# Mutating a minibinder against the enamine deaminase RidA

The binder covered a mostly helical surface of RidA, an enamine deaminase from Pseudomonadota, where aromatic and aliphatic side chains lay among charged ones and loops supplied further contacts. All structures and binding outcomes here came from computation, not measurement.

Target sequence: MKNIKHNVQPDGLAAGNGWSHTVSGNGIPAFISGQVSVDQQGAVIGAGDMEAQIRQVYYNLELCLKSLNTDWQHVAKITYYSTDISTALPLMRKIREEIMPPTMRASNTFVEVSALAHPDFLFEAEAFALTEL

Starting 67-residue minibinder: MKIKAKPVQFKYAVFVEFRDENGRLLGVGPKAKSKMTEAERKALNVTFVYKGVKYTFDVELDEDDDQ

This is the structural model for those sequences.
């Protein structure tokens, strides 16, 4: 297997806290569209409930990774969006600890936005993976 | 209301699906722990809060549905 290299603390930087500063390696690029808190029929799950939405987004990401026959170890980048980052950030950190080992943390961006594609969406995540043939 | 809990295993995590009696997904919840012993897998206590009401389940994590 071509290995993915995670660097949580390149020289001269503070260590990442639950994420890597850089992720590099060989693999087939796979792009995962932004996941929001919806069920299989597209109905919103957890309206008004940030924790429920974060959990559902991670579950939907797991389904995407399964469809690519891959896993969190091969995810190079995750970008998170929230309409209320002060509420979302501590919840996302808690839930991430439940889902994956610290040694498999992608590079991260997390920003607050004024809106997502539907007013009921509070949290969204997209991802980029380097998968095996 | 009655809610059914079904564990779903992925490579590094277990999620619990919470569905109503018609099979509609209401949400997913955390497993009790991120890593589990064999004994813990056989006797998981999970909670789910739905519209302000707390539900508690005992579930057993044995294998995937599609073996």

In the starting model, binder Phe10, Phe15, Glu17 and Val28 gathered around target Tyr59, while binder Lys11 and Tyr12 reached target Asp71. Each step was built on and compared with the reference, the best design so far.

## Step 1: K11F/G27N/K31L

With K11F/G27N/K31L, binding was expected to decrease relative to the starting design. Binder Lys11, in a loop, had formed a salt bridge with target Asp71. In strand 3, binder Gly27 had grazed target Ile45 and Gln56, and binder Lys31 had brushed target Glu98. The variant could not be placed reliably and was dropped. Losing the charge pair was a plausible cost, although the mutations were not separated.

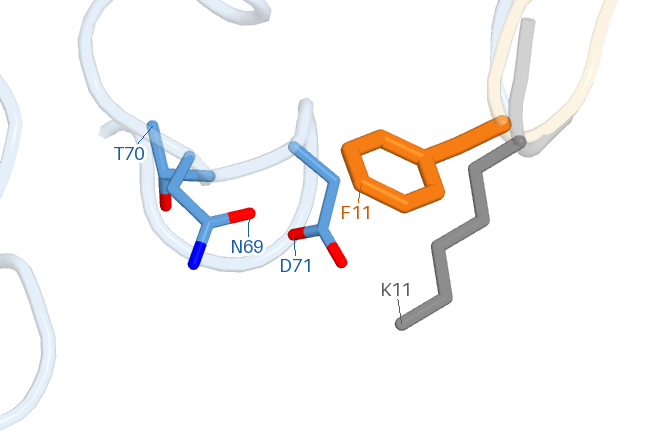
K11F beside target Asn69, Thr70 and Asp71, with the old side chain gray, the new one orange and target residues blue. Only one of the repeated predictions is pictured each time, with dashes for its possible hydrogen bonds; the description keeps to bonds found in a majority of the models.

## Step 2: L26F

Were the binder to take on L26F, the predicted result would be a loss of binding. Binder Leu26, in strand 3, had only skimmed target Ile45, and the variant's position on the target was uncertain. So faint a contact explained little, though a rigid ring may have been hard to accommodate. Leucine stayed.

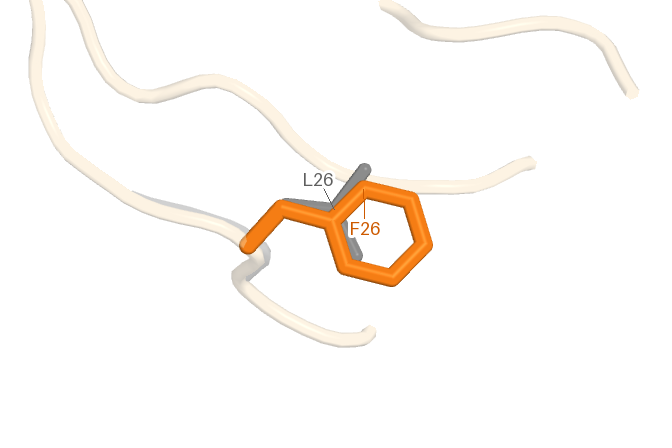
L26F, with no target residue near enough to draw.

## Step 3: Y12A

In the Y12A variant, the modelled interaction was greatly weakened. The binder's loop residue Tyr12 had rested against target Asp71, Trp72, Pro101 and Met104, whereas alanine yielded no dependable complex. A methyl group cannot span the surface that an aromatic ring covers, which suggested that Tyr12 was an anchor. It was retained.

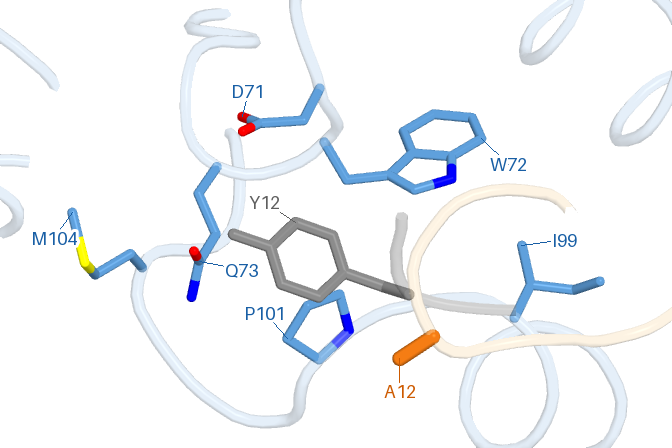
Y12A among target Asp71, Trp72, Gln73, Ile99, Pro101 and Met104.

## Step 4: E17F

Where E17F was made, predicted affinity slipped. Binder Glu17, in strand 2, had lain against target Tyr59 and hydrogen-bonded to it. No clear binding mode emerged with phenylalanine, which is bulkier and lacks the carboxylate that can accept a hydrogen bond from a tyrosine hydroxyl. Either difference could have mattered, and the reference stood.

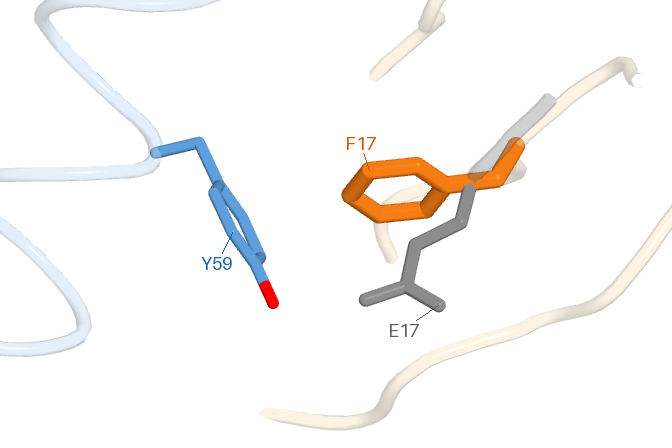
E17F next to target Tyr59.

## Step 5: F10M/Y12I/F15Y

Once F10M/Y12I/F15Y was introduced, binding was expected to fall far below the reference. Binder Phe10, in a loop, had contacted target Tyr59, Glu62 and Leu63, and binder Phe15, in strand 2, had met target Tyr58, Tyr59, Glu62 and Ile99. The variant had no trustworthy placement and was discarded. Removing the rings at binder positions 10 and 12 may have loosened the packing, and the new hydroxyl at 15 may have been costly to bury.

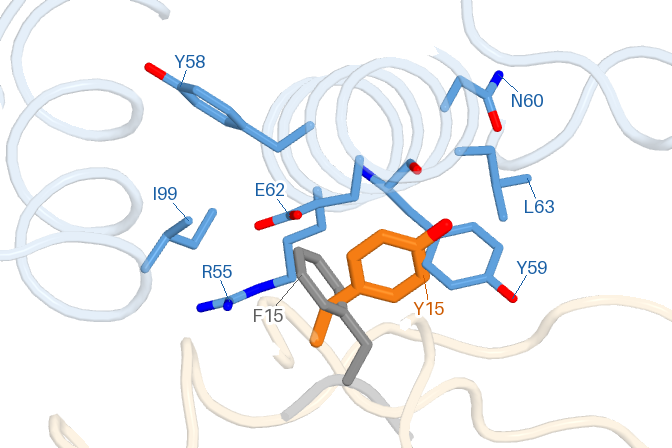
F15Y, overlaid on the reference pose, near target Tyr58, Tyr59, Glu62 and Ile99.

## Step 6: A13H/E17H/D66E

Giving the binder A13H/E17H/D66E resulted in a computed loss of binding. Binder Ala13, in strand 2, had sat against target Ile99, while the binder's loop residue Asp66 had no lasting target contact. The new contacts could not be established. Histidine might have crowded position 13 or failed to reproduce binder Glu17's hydrogen bond to target Tyr59. None of the mutations was kept.

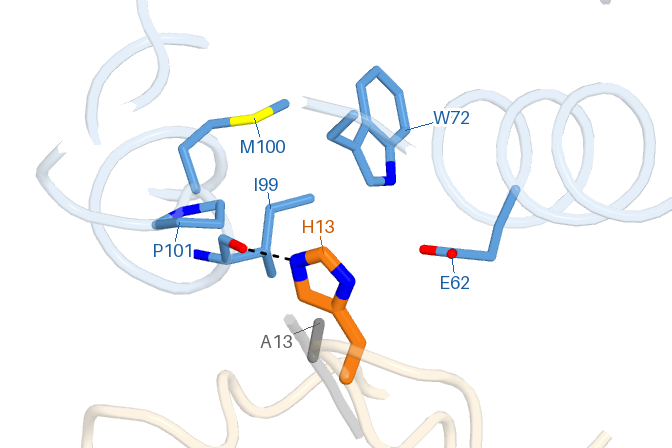
A13H with target Glu62, Trp72, Ile99, Met100 and Pro101.

## Step 7: L26M

In the L26M variant, the predicted interaction was roughly preserved. Methionine, like leucine, made only glancing contact with target Ile45. Elsewhere, binder Tyr12 gained packing and a hydrogen bond with target Gln73 but lost contact with target Met104. Position 26 seemed to tolerate a flexible chain better than the ring of step 2. The reference was unchanged.

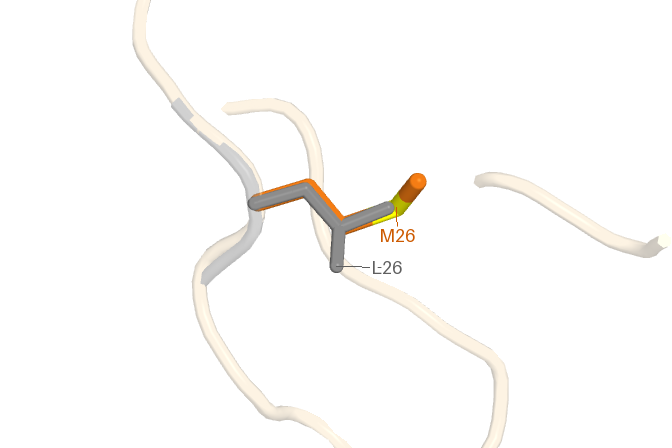
L26M, with no target residue within drawing range.

## Step 8: F10L

Where F10L was made, computed affinity dropped steeply. Binder Phe10 had covered target Tyr59, Glu62 and Leu63, and the leucine variant found no convincing pose. Because leucine is also hydrophobic, this single mutation suggested that the target helix called for the ring's size and flat shape as well. Phenylalanine remained.

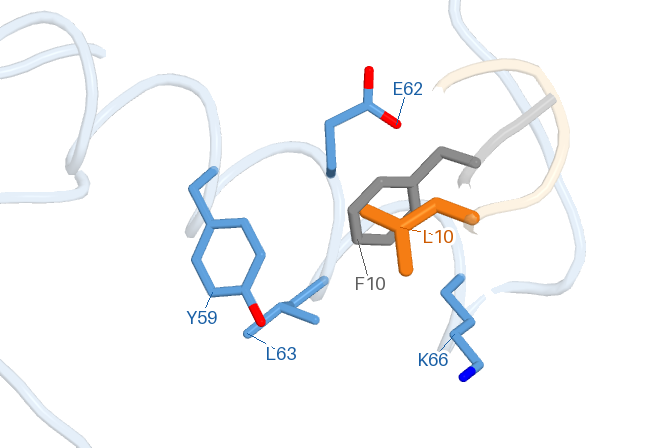
F10L facing target Tyr59, Glu62, Leu63 and Lys66.

## Step 9: F10S/F15Y/L25F

For F10S/F15Y/L25F, binding was expected to decrease sharply. Besides altering both phenylalanines near target Tyr59, this enlarged binder Leu25, a loop residue that had leaned on target Ile45. The complex was too uncertain to interpret, and the variant was set aside. Given step 8, a small polar serine at position 10 could have sufficed for the loss, leaving the other mutations' effects unknown.

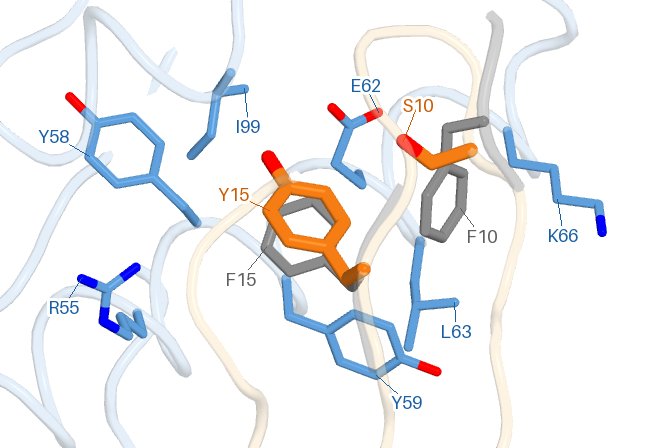
F15Y and F10S, superposed on the reference pose, with target Tyr58, Tyr59, Glu62, Leu63 and Ile99.

## Step 10: V28Y

Were the binder to carry V28Y, the modelled result would be weaker binding. Binder Val28, in strand 3, had nestled against target Arg55, Gln56 and Tyr59. Tyrosine gave no reliable arrangement, perhaps because it overfilled a space suited to a compact, branched side chain. Valine was kept.

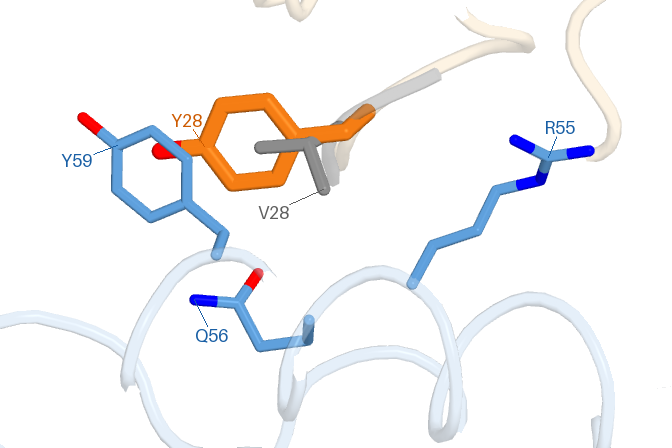
V28Y against target Arg55, Gln56 and Tyr59.

## Step 11: A32S

In the A32S variant, the predicted interaction was greatly strengthened. Binder Ala32, in strand 3, had made no persistent target contact. Ser32 packed against target Glu98 and formed backbone hydrogen bonding with it, including a link between the main chains. Binder Phe10 also reached target Lys66, binder Tyr12 hydrogen-bonded to target Gln73, and binder Leu25 met target Asp39.

Alanine has the same backbone groups, so serine may have favored a local conformation that brought them within reach and seated the binder more closely. This variant became the reference.

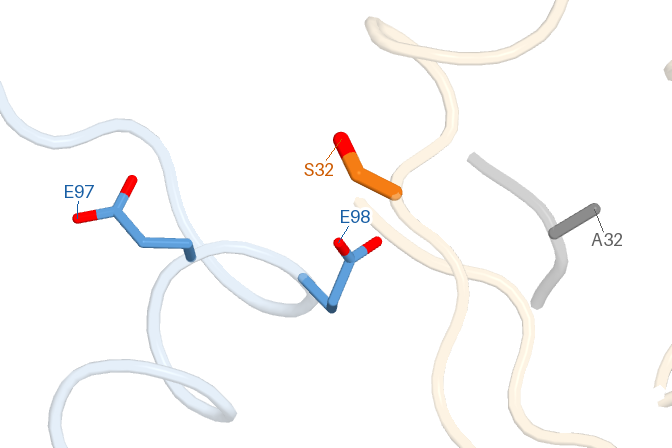
A32S near target Glu97 and Glu98, with the earlier binder laid onto the new pose.

## Step 12: F10M/Y12N/F15Y

Where F10M/Y12N/F15Y was made, predicted affinity fell far below the new reference. Binder Tyr12 had combined packing on target Asp71, Trp72 and Pro101 with its bond to Gln73, while binder Phe10 and Phe15 had shared target Tyr59 and Glu62. The variant could not be positioned with confidence and was rejected. Asparagine was probably too short to replace tyrosine, but as in step 5, no single mutation could be blamed.

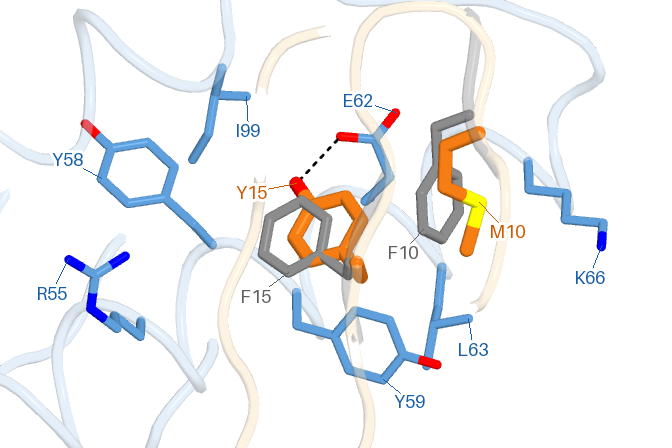
F15Y and F10M beside target Tyr58, Tyr59, Glu62, Leu63, Lys66 and Ile99.

## Step 13: F10Y/A13V/E17V

With F10Y/A13V/E17V, binding was expected to decline greatly. The mutations added a hydroxyl to the ring contacting target Leu63 and Lys66, added bulk against target Ile99, and removed the carboxylate bonded to target Tyr59. Any of these might have hurt, and no credible pose was available to distinguish them. The A32S design remained the reference.

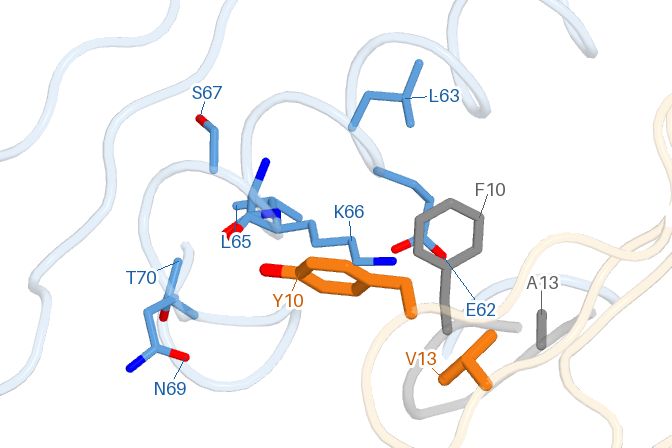
F10Y and A13V, placed on the reference pose, with target Glu62, Leu63, Leu65 and Lys66.

## Step 14: G29A/A43T/D62S

Adding G29A/A43T/D62S resulted in a computed improvement in binding. Binder Ala29, in strand 3, grazed target Arg55 just as glycine had. Binder positions 43, in strand 4, and 62, in a loop, lacked stable target contacts before and after, so the contacts did not explain the gain. Alanine restricts the backbone more than glycine, and threonine suits strands, making a steadier fold one possibility. All three mutations entered the reference.

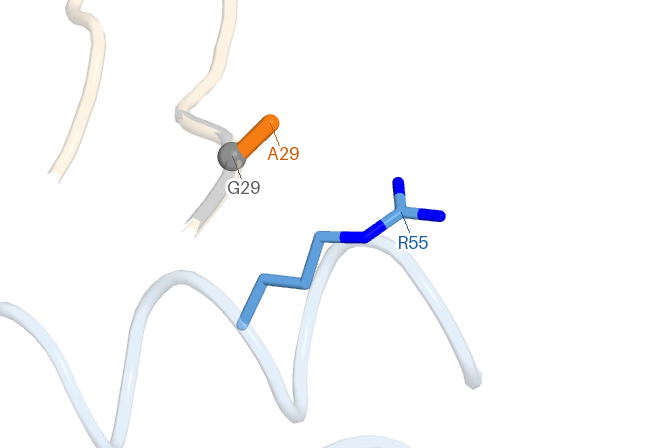
G29A beside target Arg55.

## Step 15: V49T/K54T/D64E

In the V49T/K54T/D64E variant, the modelled interaction was essentially maintained. Binder Val49 in strand 4, Lys54 in strand 5 and Asp64 in a loop had no sustained contact with the target, nor did their replacements. That probably accounted for the neutral result, and the mutations were not carried forward.

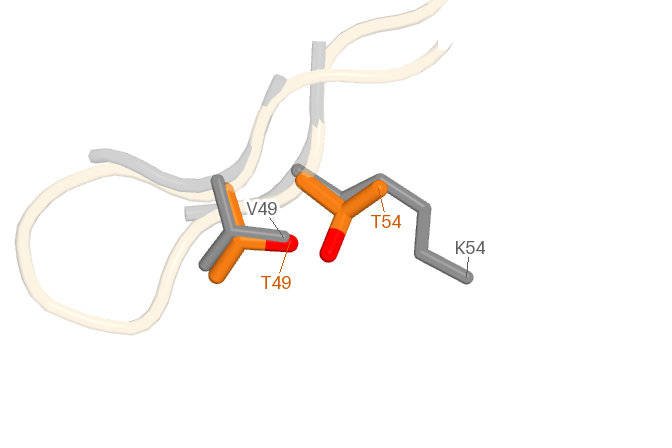
V49T and K54T, with no target residue close enough to show.

## Step 16: Q9K/V49T/K54T

Where Q9K/V49T/K54T was made, predicted affinity stayed about level. Neither glutamine nor lysine at binder position 9, in strand 1, engaged the target consistently, and the same held for positions 49 and 54. The lysine apparently found no partner, and the reference was retained.

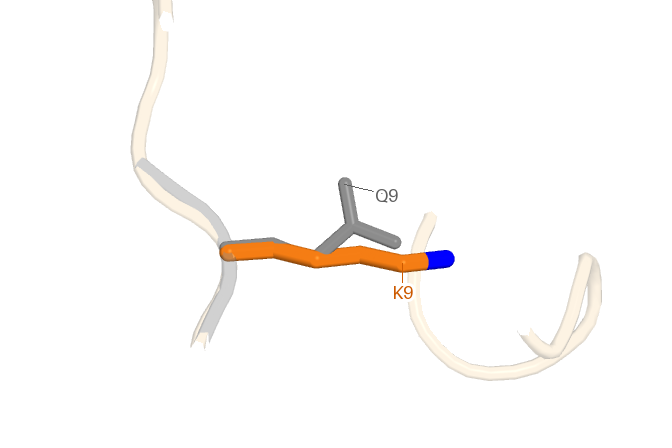
Q9K, with no target residue near enough to appear.

## The final design

The best design came from step 14 and carried G29A/A32S/A43T/D62S: MKIKAKPVQFKYAVFVEFRDENGRLLGVAPKSKSKMTEAERKTLNVTFVYKGVKYTFDVELSEDDDQ

It was predicted to bind far better than the start, with a confidently modelled interface. In that model, binder Val8 also touched target Tyr59, and binder Pro30 contacted target Arg55, Glu98 and Ile99. Binder Lys35 hydrogen-bonded to the backbone of target Glu97 and formed a salt bridge with target Glu98. Binder Tyr12's bond to target Gln73 was absent.

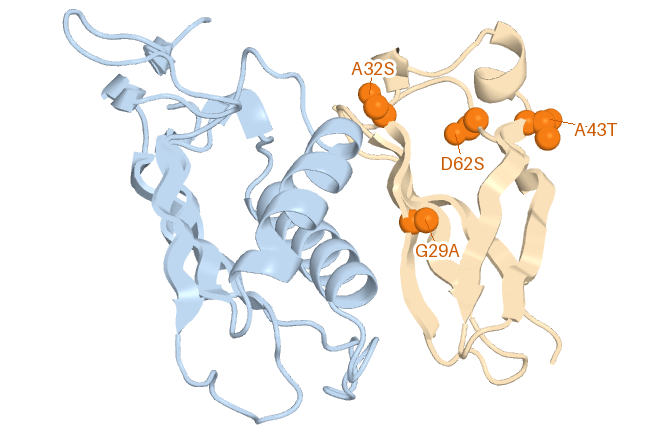
The final complex, with the target pale blue, the binder pale orange and side chains that differ from the start as orange spheres.

## What this target wants from a binder

The predictions favored aromatic anchors in the binder: phenylalanine at position 10 against target Tyr59, Glu62, Leu63 and Lys66, and tyrosine at 12 against target Asp71, Trp72 and Pro101. Binder Phe15 also lay centrally, although it was never mutated alone. Around these, the models preferred glutamate at 17 for target Tyr59, compact valine at 28, and serine at 32, with backbone bonding to target Glu98. Binder Lys11, Ala13 and Leu25 appeared worth keeping, on the weaker evidence of combined mutations.

The predictions argued against removing the rings at binder positions 10 and 12 or introducing aromatic bulk at 17, 26 and 28. Mutations with little or no target contact had mixed computed effects, so such positions could not be assumed to be neutral.